# Side-chain substitutions in a minibinder against a Shewanella transcription elongation factor

The target is a transcription elongation factor from Shewanella, or possibly one domain of it. Its site combines a strand surface bearing nonpolar side chains with neighboring helices and loops that offer hydroxyl and backbone groups for hydrogen bonding.

Target sequence: MSRNKASLQQQIIEVLNQLQSVAKQAANQAHVTATHSESIARSKYETFGLEASYLAHGQTHRVAQLQQDIRTIGAMPVCHYTEDDAIDIGALVFVEDQAQMVQALFVSPCAGGVKVSFDCTLFDTDLAVNEVMLITPQSPLGQALMGQYLDEPLTIQLGNSCKLLEIIAVF

Starting binder, 75 residues: QNFYNFPLIDEFLGDAAFLATLAKSEEELEEVEEDLVDWFKEELEKEVEDEEEKEKLTFNFRFFLKEFFKDFKNR

The two are predicted to dock like this:
Amino acid sequence: MSRNKASLQQQIIEVLNQLQSVAKQAANQAHVTATHSESIARSKYETFGLEASYLAHGQTHRVAQLQQDIRTIGAMPVCHYTEDDAIDIGALVFVEDQAQMVQALFVSPCAGGVKVSFDCTLFDTDLAVNEVMLITPQSPLGQALMGQYLDEPLTIQLGNSCKLLEIIAVF
Amino acid sequence: QNFYNFPLIDEFLGDAAFLATLAKSEEELEEVEEDLVDWFKEELEKEVEDEEEKEKLTFNFRFFLKEFFKDFKNR
């Protein structure tokens, strides 16, 4: 139980190290080879066209940011949340939409948007989810989750859009 | 001029990807786009004072989101 949350947080650090390694390669490219660019393109963001943005902009800044993120998450305690706990930093939250699609969200102090492969059936055999996305309290999604409880209706308000979700599990 | 150096860009992308999975129509995806643009504008007010620069960055961010959502939906 607690070992699964620690394993998740370790996997987050490993993914951040991989992302930092990729960013370092991009930052050093006066002469990026097609092989490295193709390897980067097949990683986390391969189909969004974002690899050109990585190569064109600010990769040195991204290396420094990822280093700080690794330090911040590496210093985090492994937090454990139950149905009696308000969602806060360190919670792993499972949300279900009206189409009964389940997504796993980790409330992180940083590195929002990062996706991590993790077998979530290790937390509950009914949670057939294999990916966890980091969110921070500062984003609209993070703001909607902070302070909420298991089984509470979750409403995400973005302008005129109202998305209704349910928090079905927390760890 | 380059919004890629703007703080929180990775968070914008993460929320964009998540919210796109919730959109069931082109209309809903456009609403997600507008909400993200509004969020981006709020963060710009904290970092940039020049109105012309804010308008330029906002236009570039909106254009990026349209391309981002095209690629996301084509998967």

All structures and binding outcomes described here are computed, and none is measured.

The binder initially lays its first helix across the site, with Glu11 and Asp15 facing target Thr136 and Ser139, and Phe18, Leu19 and Leu22 facing the strands. Its second helix reaches target Pro140 and Lys163. Each trial modifies the best design so far and is compared with it.

## Trial 1: Y4I + F18Y

In the binder's first helix, Tyr4 has no lasting target contact, while Phe18 sits among target Val95, Gln103, Leu105, Met133, Leu141 and Leu165. Computed binding goes down sharply, and no reliable binding arrangement emerges. Burying a hydroxyl in this largely nonpolar pocket is a plausible cause, although the two substitutions are not separated.

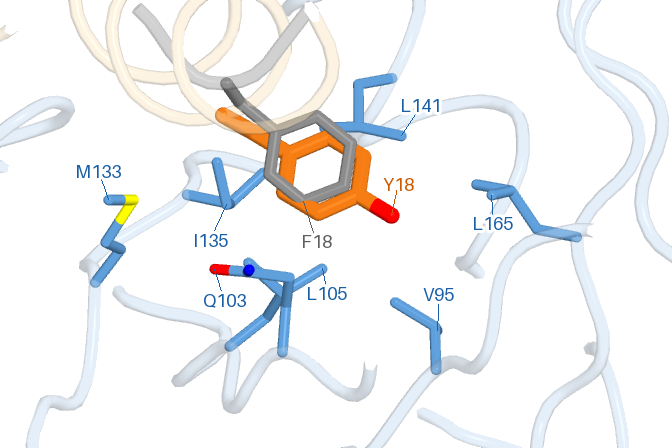
F18Y, with the old side chain in gray, the new one in orange, and target residues including Val95, Leu105 and Leu141 in blue. Throughout, dashed lines are the polar contacts of just the one model drawn; the description keeps to bonds found in a majority of the models.

## Trial 2: K24P

Binder Lys24, in the loop after the first helix, only grazes target Ala99. The substitution is computed to be unfavorable. Pro24 makes no persistent contact; binder Glu28 gains a hydrogen bond to target Ser161, while binder Asp35 loses its bond to the target Gly159 backbone. Proline may constrain the loop and so reposition the second helix.

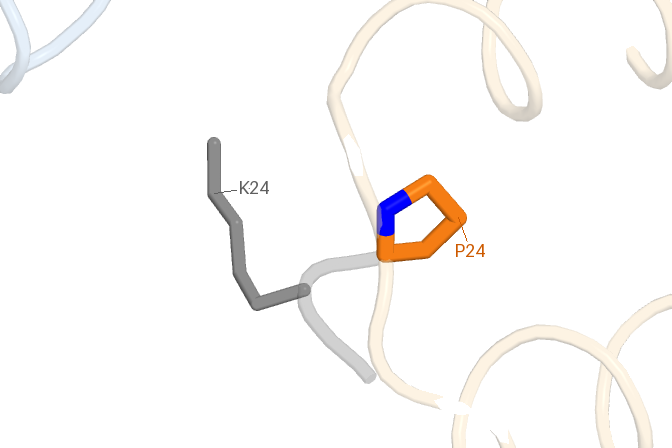
K24P, with the old binder laid onto the new pose and no target residue near enough to draw.

## Trial 3: L19F + D35F

Binder Leu19 touches target Leu158, and Asp35, in the second helix, hydrogen-bonds to the target Gly159 backbone. Computed binding goes up, and both substitutions are carried forward.

The binder shifts, placing Phe19 against target Pro140, Leu141, Ile156 and Leu158, and Phe35 against Pro140 and Leu158. New hydrogen bonds join the binder Leu22 backbone to target Lys163, and binder Glu31 to the target Ser161 backbone. The rings probably cover this hydrophobic patch more fully, though neither can be credited alone.

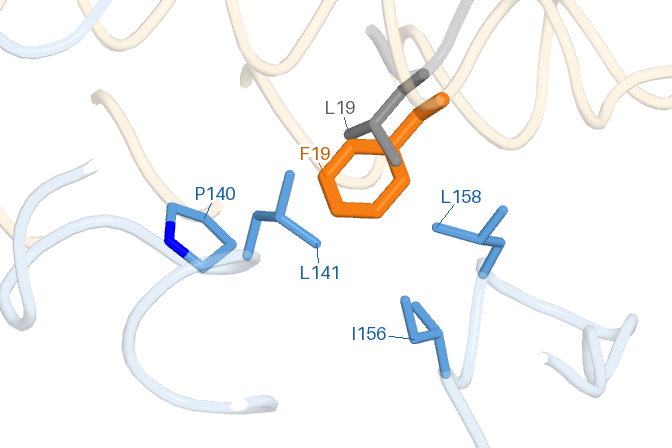
L19F beside target Pro140, Leu141, Ile156 and Leu158.

## Trial 4: G14V

Gly14, in the binder's first helix, lightly touches target Gly113 and Met133. Valine is computed to be strongly unfavorable, leaving the binder without a dependable placement. The helix likely passes too close to the target here to accommodate a branched side chain.

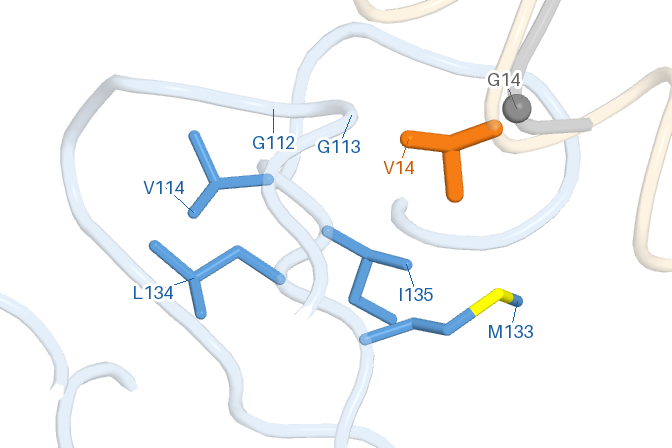
G14V near target Gly112, Gly113, Met133 and Ile135.

## Trial 5: F19I + F35D

Binder Phe19 and Phe35 share target Pro140 and Leu158, and Phe19 also reaches Leu141 and Ile156. With both replaced, computed binding goes down steeply and the complex is poorly defined. Because Asp35 is restored, this variant differs from the starting binder only by isoleucine in place of leucine at position 19. That suggests branching near the backbone fits badly there, adding to the loss of aromatic coverage.

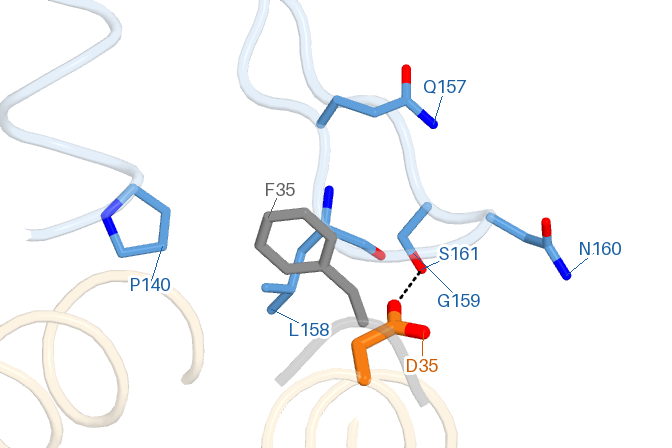
F35D with target Pro140 and the stretch from Gln157 to Ser161.

## Trial 6: G14Y + E31L

Binder Gly14 skims target Gly113 and Met133, while binder Glu31 rests against target Asn160 and hydrogen-bonds to Ser161. The pair is computed to be highly unfavorable, with no trustworthy bound structure. Crowding at position 14 would agree with the valine result, but removing the hydrogen bonds of Glu31 may also contribute.

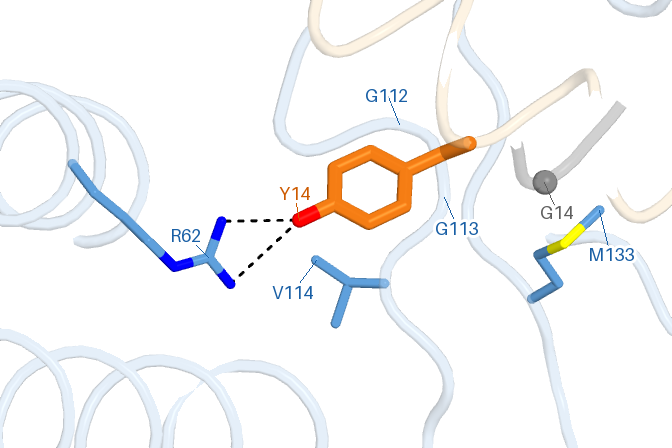
G14Y near target Arg62, Gly112, Gly113 and Met133.

## Trial 7: D15I

Binder Asp15 hydrogen-bonds to target Ser139 and the Leu141 backbone, at the start of a target helix. Computed binding is essentially unchanged, and Asp15 stays. Ile15 leans on target Leu141, while binder Phe19 loses contact with Pro140 and Leu141. The new nonpolar contact may roughly offset what is lost.

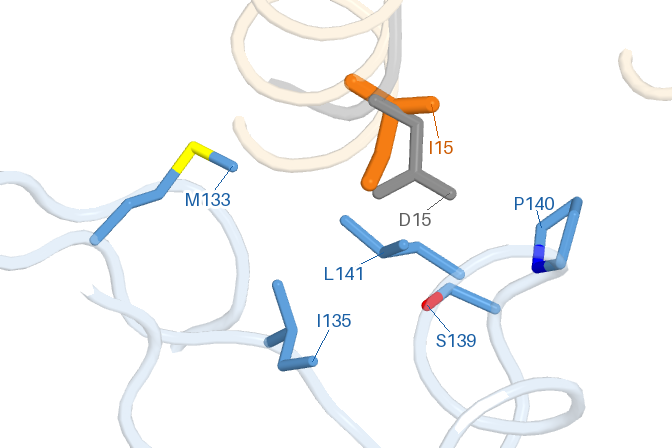
D15I beside target Ser139, Pro140 and Leu141.

## Trial 8: G14P

This substitution replaces binder Gly14, with its faint contact to target Gly113 and Met133. Computed binding goes down. Pro14 presses against target Gly112, Gly113 and Met133, but binder Glu11 loses its backbone hydrogen bond with Gly112 and its close fit against Gly112 and Thr136. Even a compact ring appears to disturb the neighboring contacts, and proline may also strain the helix.

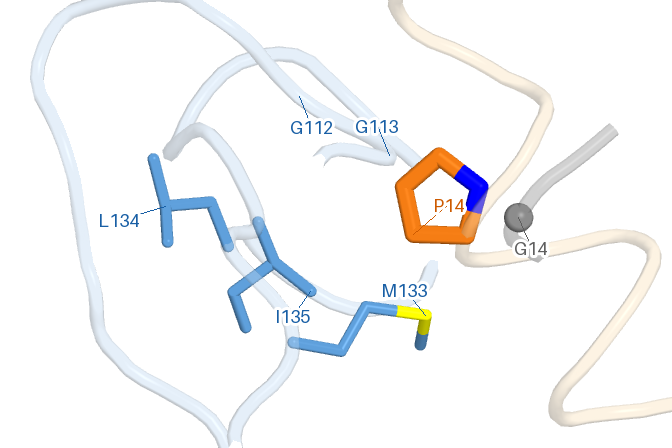
G14P beside target Gly112, Gly113 and Met133.

## Trial 9: F18H + L22Y

Binder Phe18 occupies the pocket around target Val95, Leu105 and Leu141, and binder Leu22 lies against target Asp97, Lys163 and Leu165. Together the substitutions are computed to be very unfavorable, and the binder's position becomes uncertain. As with tyrosine, a more polar ring may suit the pocket poorly, although the bulk of Tyr22 could equally be responsible.

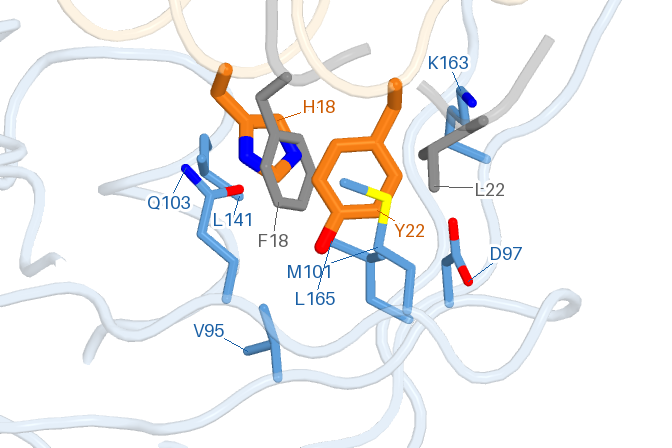
F18H + L22Y among target Val95, Asp97, Gln103, Leu141, Lys163 and Leu165.

## Trial 10: E11D + W39M

Binder Glu11 hydrogen-bonds with target Gly112, Thr136 and Ser139, and Trp39, in the second helix, covers target Ser139 and Pro140. The combination is computed to be favorable and becomes the best design so far.

Asp11 bonds to target Thr136 and the Gly112 backbone, and Met39 still meets Pro140. The binder moves, bringing its Pro7 to target Gln65 and its Phe12 and Asp15 to Pro140. Lost contacts include those of Phe18 with target Leu105 and Phe19 with target Leu158. Smaller side chains may let the first helix settle closer around Pro140, but their separate effects are unknown.

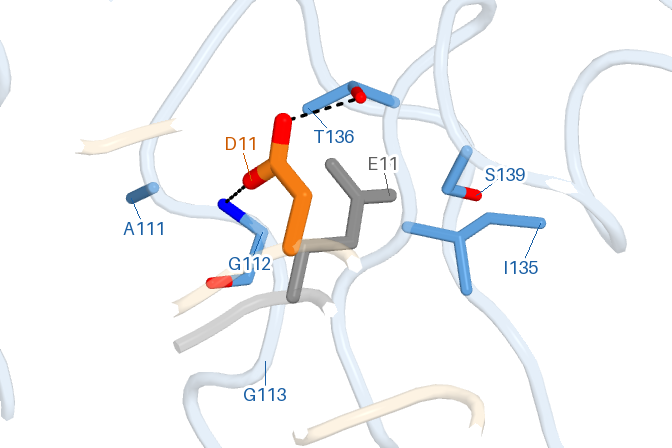
E11D near target Gly112, Thr136 and Ser139.

## Trial 11: F18L

Binder Phe18 now contacts target Val95, Gln103, Leu141 and Leu165. Leucine leaves computed binding about level, so Phe18 is retained. Leu18 reaches the same residues except Val95, while binder Pro7 and Leu22 lose touch with target Gln65 and Leu165, respectively. The pocket seems to need nonpolar character more than an aromatic ring.

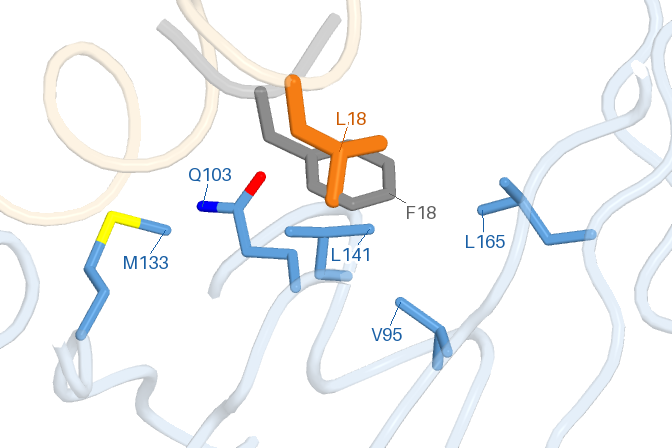
F18L among target Val95, Gln103, Met133, Leu141 and Leu165.

## Trial 12: D11A + D15L

Binder Asp11 hydrogen-bonds to target Gly112 and Thr136, and binder Asp15 to target Ser139 and Leu141. Computed binding goes down markedly, and no well-defined complex is predicted. Since isoleucine is tolerated at position 15 in an earlier design, the cause may be the loss of Asp11 or of both polar anchors together, though leucine could also fit differently.

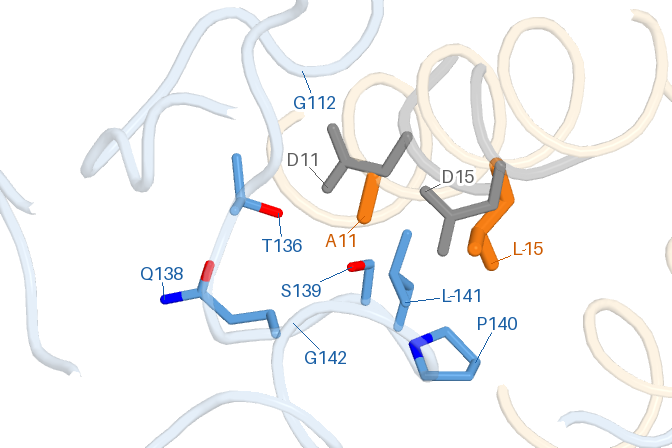
D11A + D15L near target Gly112, Thr136, Ser139 and Leu141.

## Trial 13: F3H + F12L

In the first helix, binder Phe3 brushes target Tyr54, and Phe12 lies over target Ser139 and Pro140. This pair is computed to be unfavorable. In a shifted pose, His3 and Leu12 make only marginal contact with target His57 and Pro140, respectively, and binder Asp11 loses its bond to target Gly112. Reduced coverage of Pro140 is a possible reason, but His3 cannot be excluded.

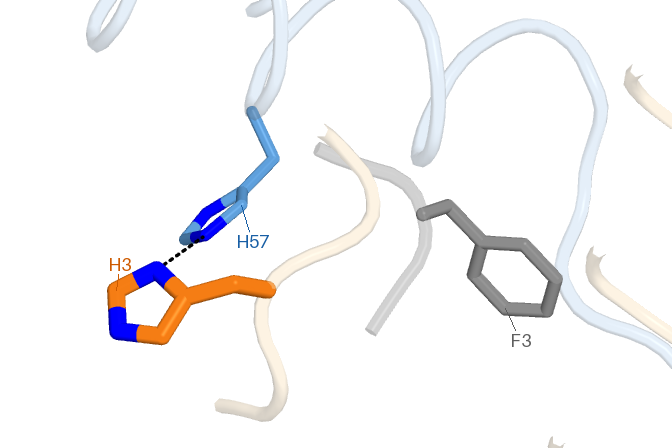
F3H near target His57, with the old binder laid onto the new pose.

## Trial 14: F12I + E43I

Binder Phe12 covers target Ser139 and Pro140, while Glu43, in the second helix, hydrogen-bonds to target Gln143. Computed binding goes down by a wide margin. Neither isoleucine keeps a stable target contact, the binder shifts, and its Leu22 backbone loses the bond to target Lys163. The result again points toward a role for the Phe12 ring, though the missing Glu43 bond may matter too.

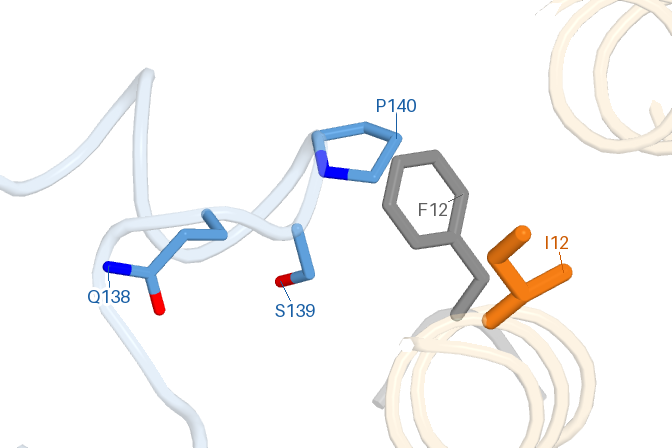
F12I beside target Gln138, Ser139 and Pro140.

## Trial 15: F19V + E43Q

Binder Phe19 contacts target Pro140, Leu141 and Ile156, and binder Glu43 bonds to target Gln143. The change is computed to be strongly unfavorable. Val19 reaches only target Leu158, Gln43 scarcely meets target Gln138, and hydrogen bonds to target Ser161 and Lys163 are lost. Valine, branched like isoleucine, probably fills the patch poorly. However, both trials that replace Glu43 fare badly, so the cause remains unresolved.

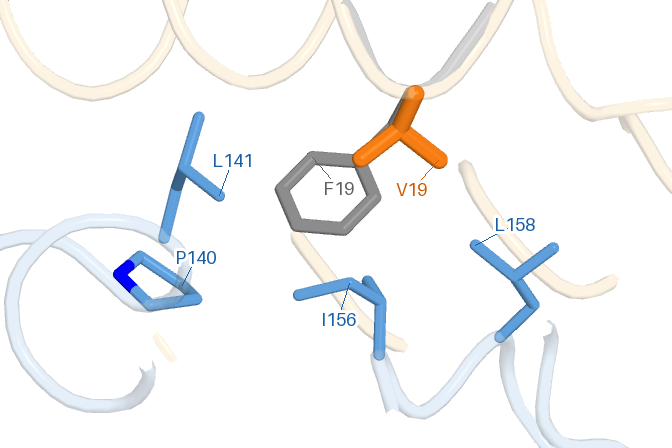
F19V beside target Pro140, Leu141, Ile156 and Leu158.

## Trial 16: A23V

Binder Ala23, in the loop between the first two helices, has no sustained target contact. With valine, computed binding goes up, and the substitution is kept. Val23 only just reaches target Lys163. Binder Phe18 regains target Leu105, while binder Asp15 and Leu36 lose contact with Pro140. These small changes do not clearly explain the gain.

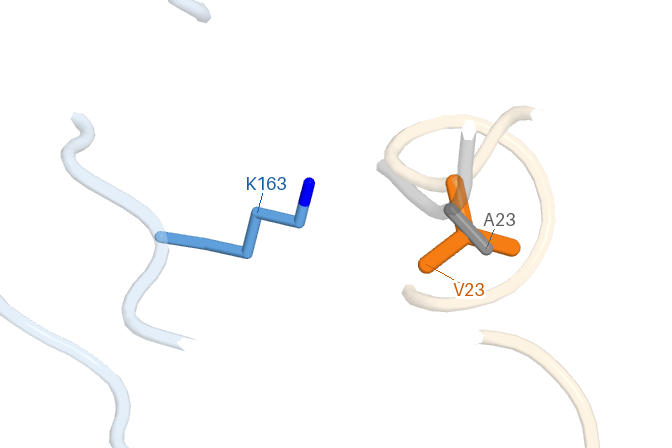
A23V near target Lys163.

## The design with E11D + L19F + A23V + D35F + W39M

The best design overall comes from trial 16. Its computed binding is far above that of the starting binder, and its interface is predicted with confidence.

Final sequence: QNFYNFPLIDDFLGDAAFFATLVKSEEELEEVEEFLVDMFKEELEKEVEDEEEKEKLTFNFRFFLKEFFKDFKNR

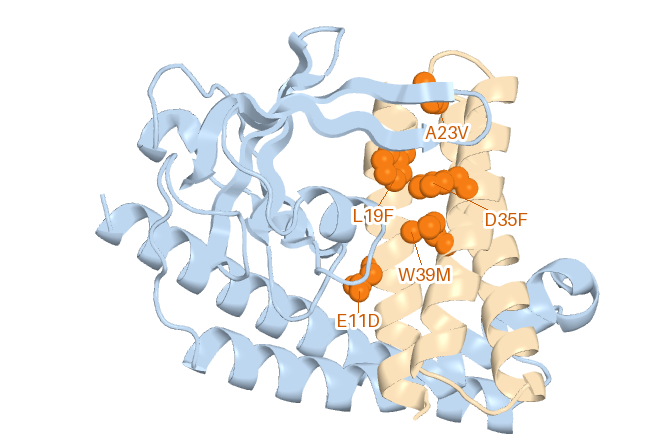
The whole final complex, with the target in pale blue, the binder in pale orange, and side chains that differ from the start as orange spheres.

## What this target wants from a binder

The predictions favor a nonpolar center built from two binder helices. Position 18 suits phenylalanine or leucine in the pocket by target Leu141 and Leu165, with binder Leu22 alongside. Phenylalanines at 19 and 35 are favored as a pair over target Pro140, Ile156 and Leu158, while binder Phe12 and Met39 also surround Pro140. Valine is favored over alanine at loop position 23, for unclear reasons.

Polar contacts border this center. Binder Asp11 bonds to target Gly112 and Thr136, and binder Asp15 to target Ser139 and Leu141, although isoleucine is tolerated at 15. Binder Glu28, Glu31 and Glu43 meet target Lys163, Ser161 and Gln143, respectively.

The clearest thing to avoid is replacing binder Gly14, where every side chain tried lowers computed binding; proline at 24 is also disfavored. With less certainty, because the evidence comes from paired substitutions, the predictions disfavor polar rings at 18, valine or isoleucine at 19, aliphatic residues at 12, replacing Glu43, and removing the carboxylates at 11 and 15 together.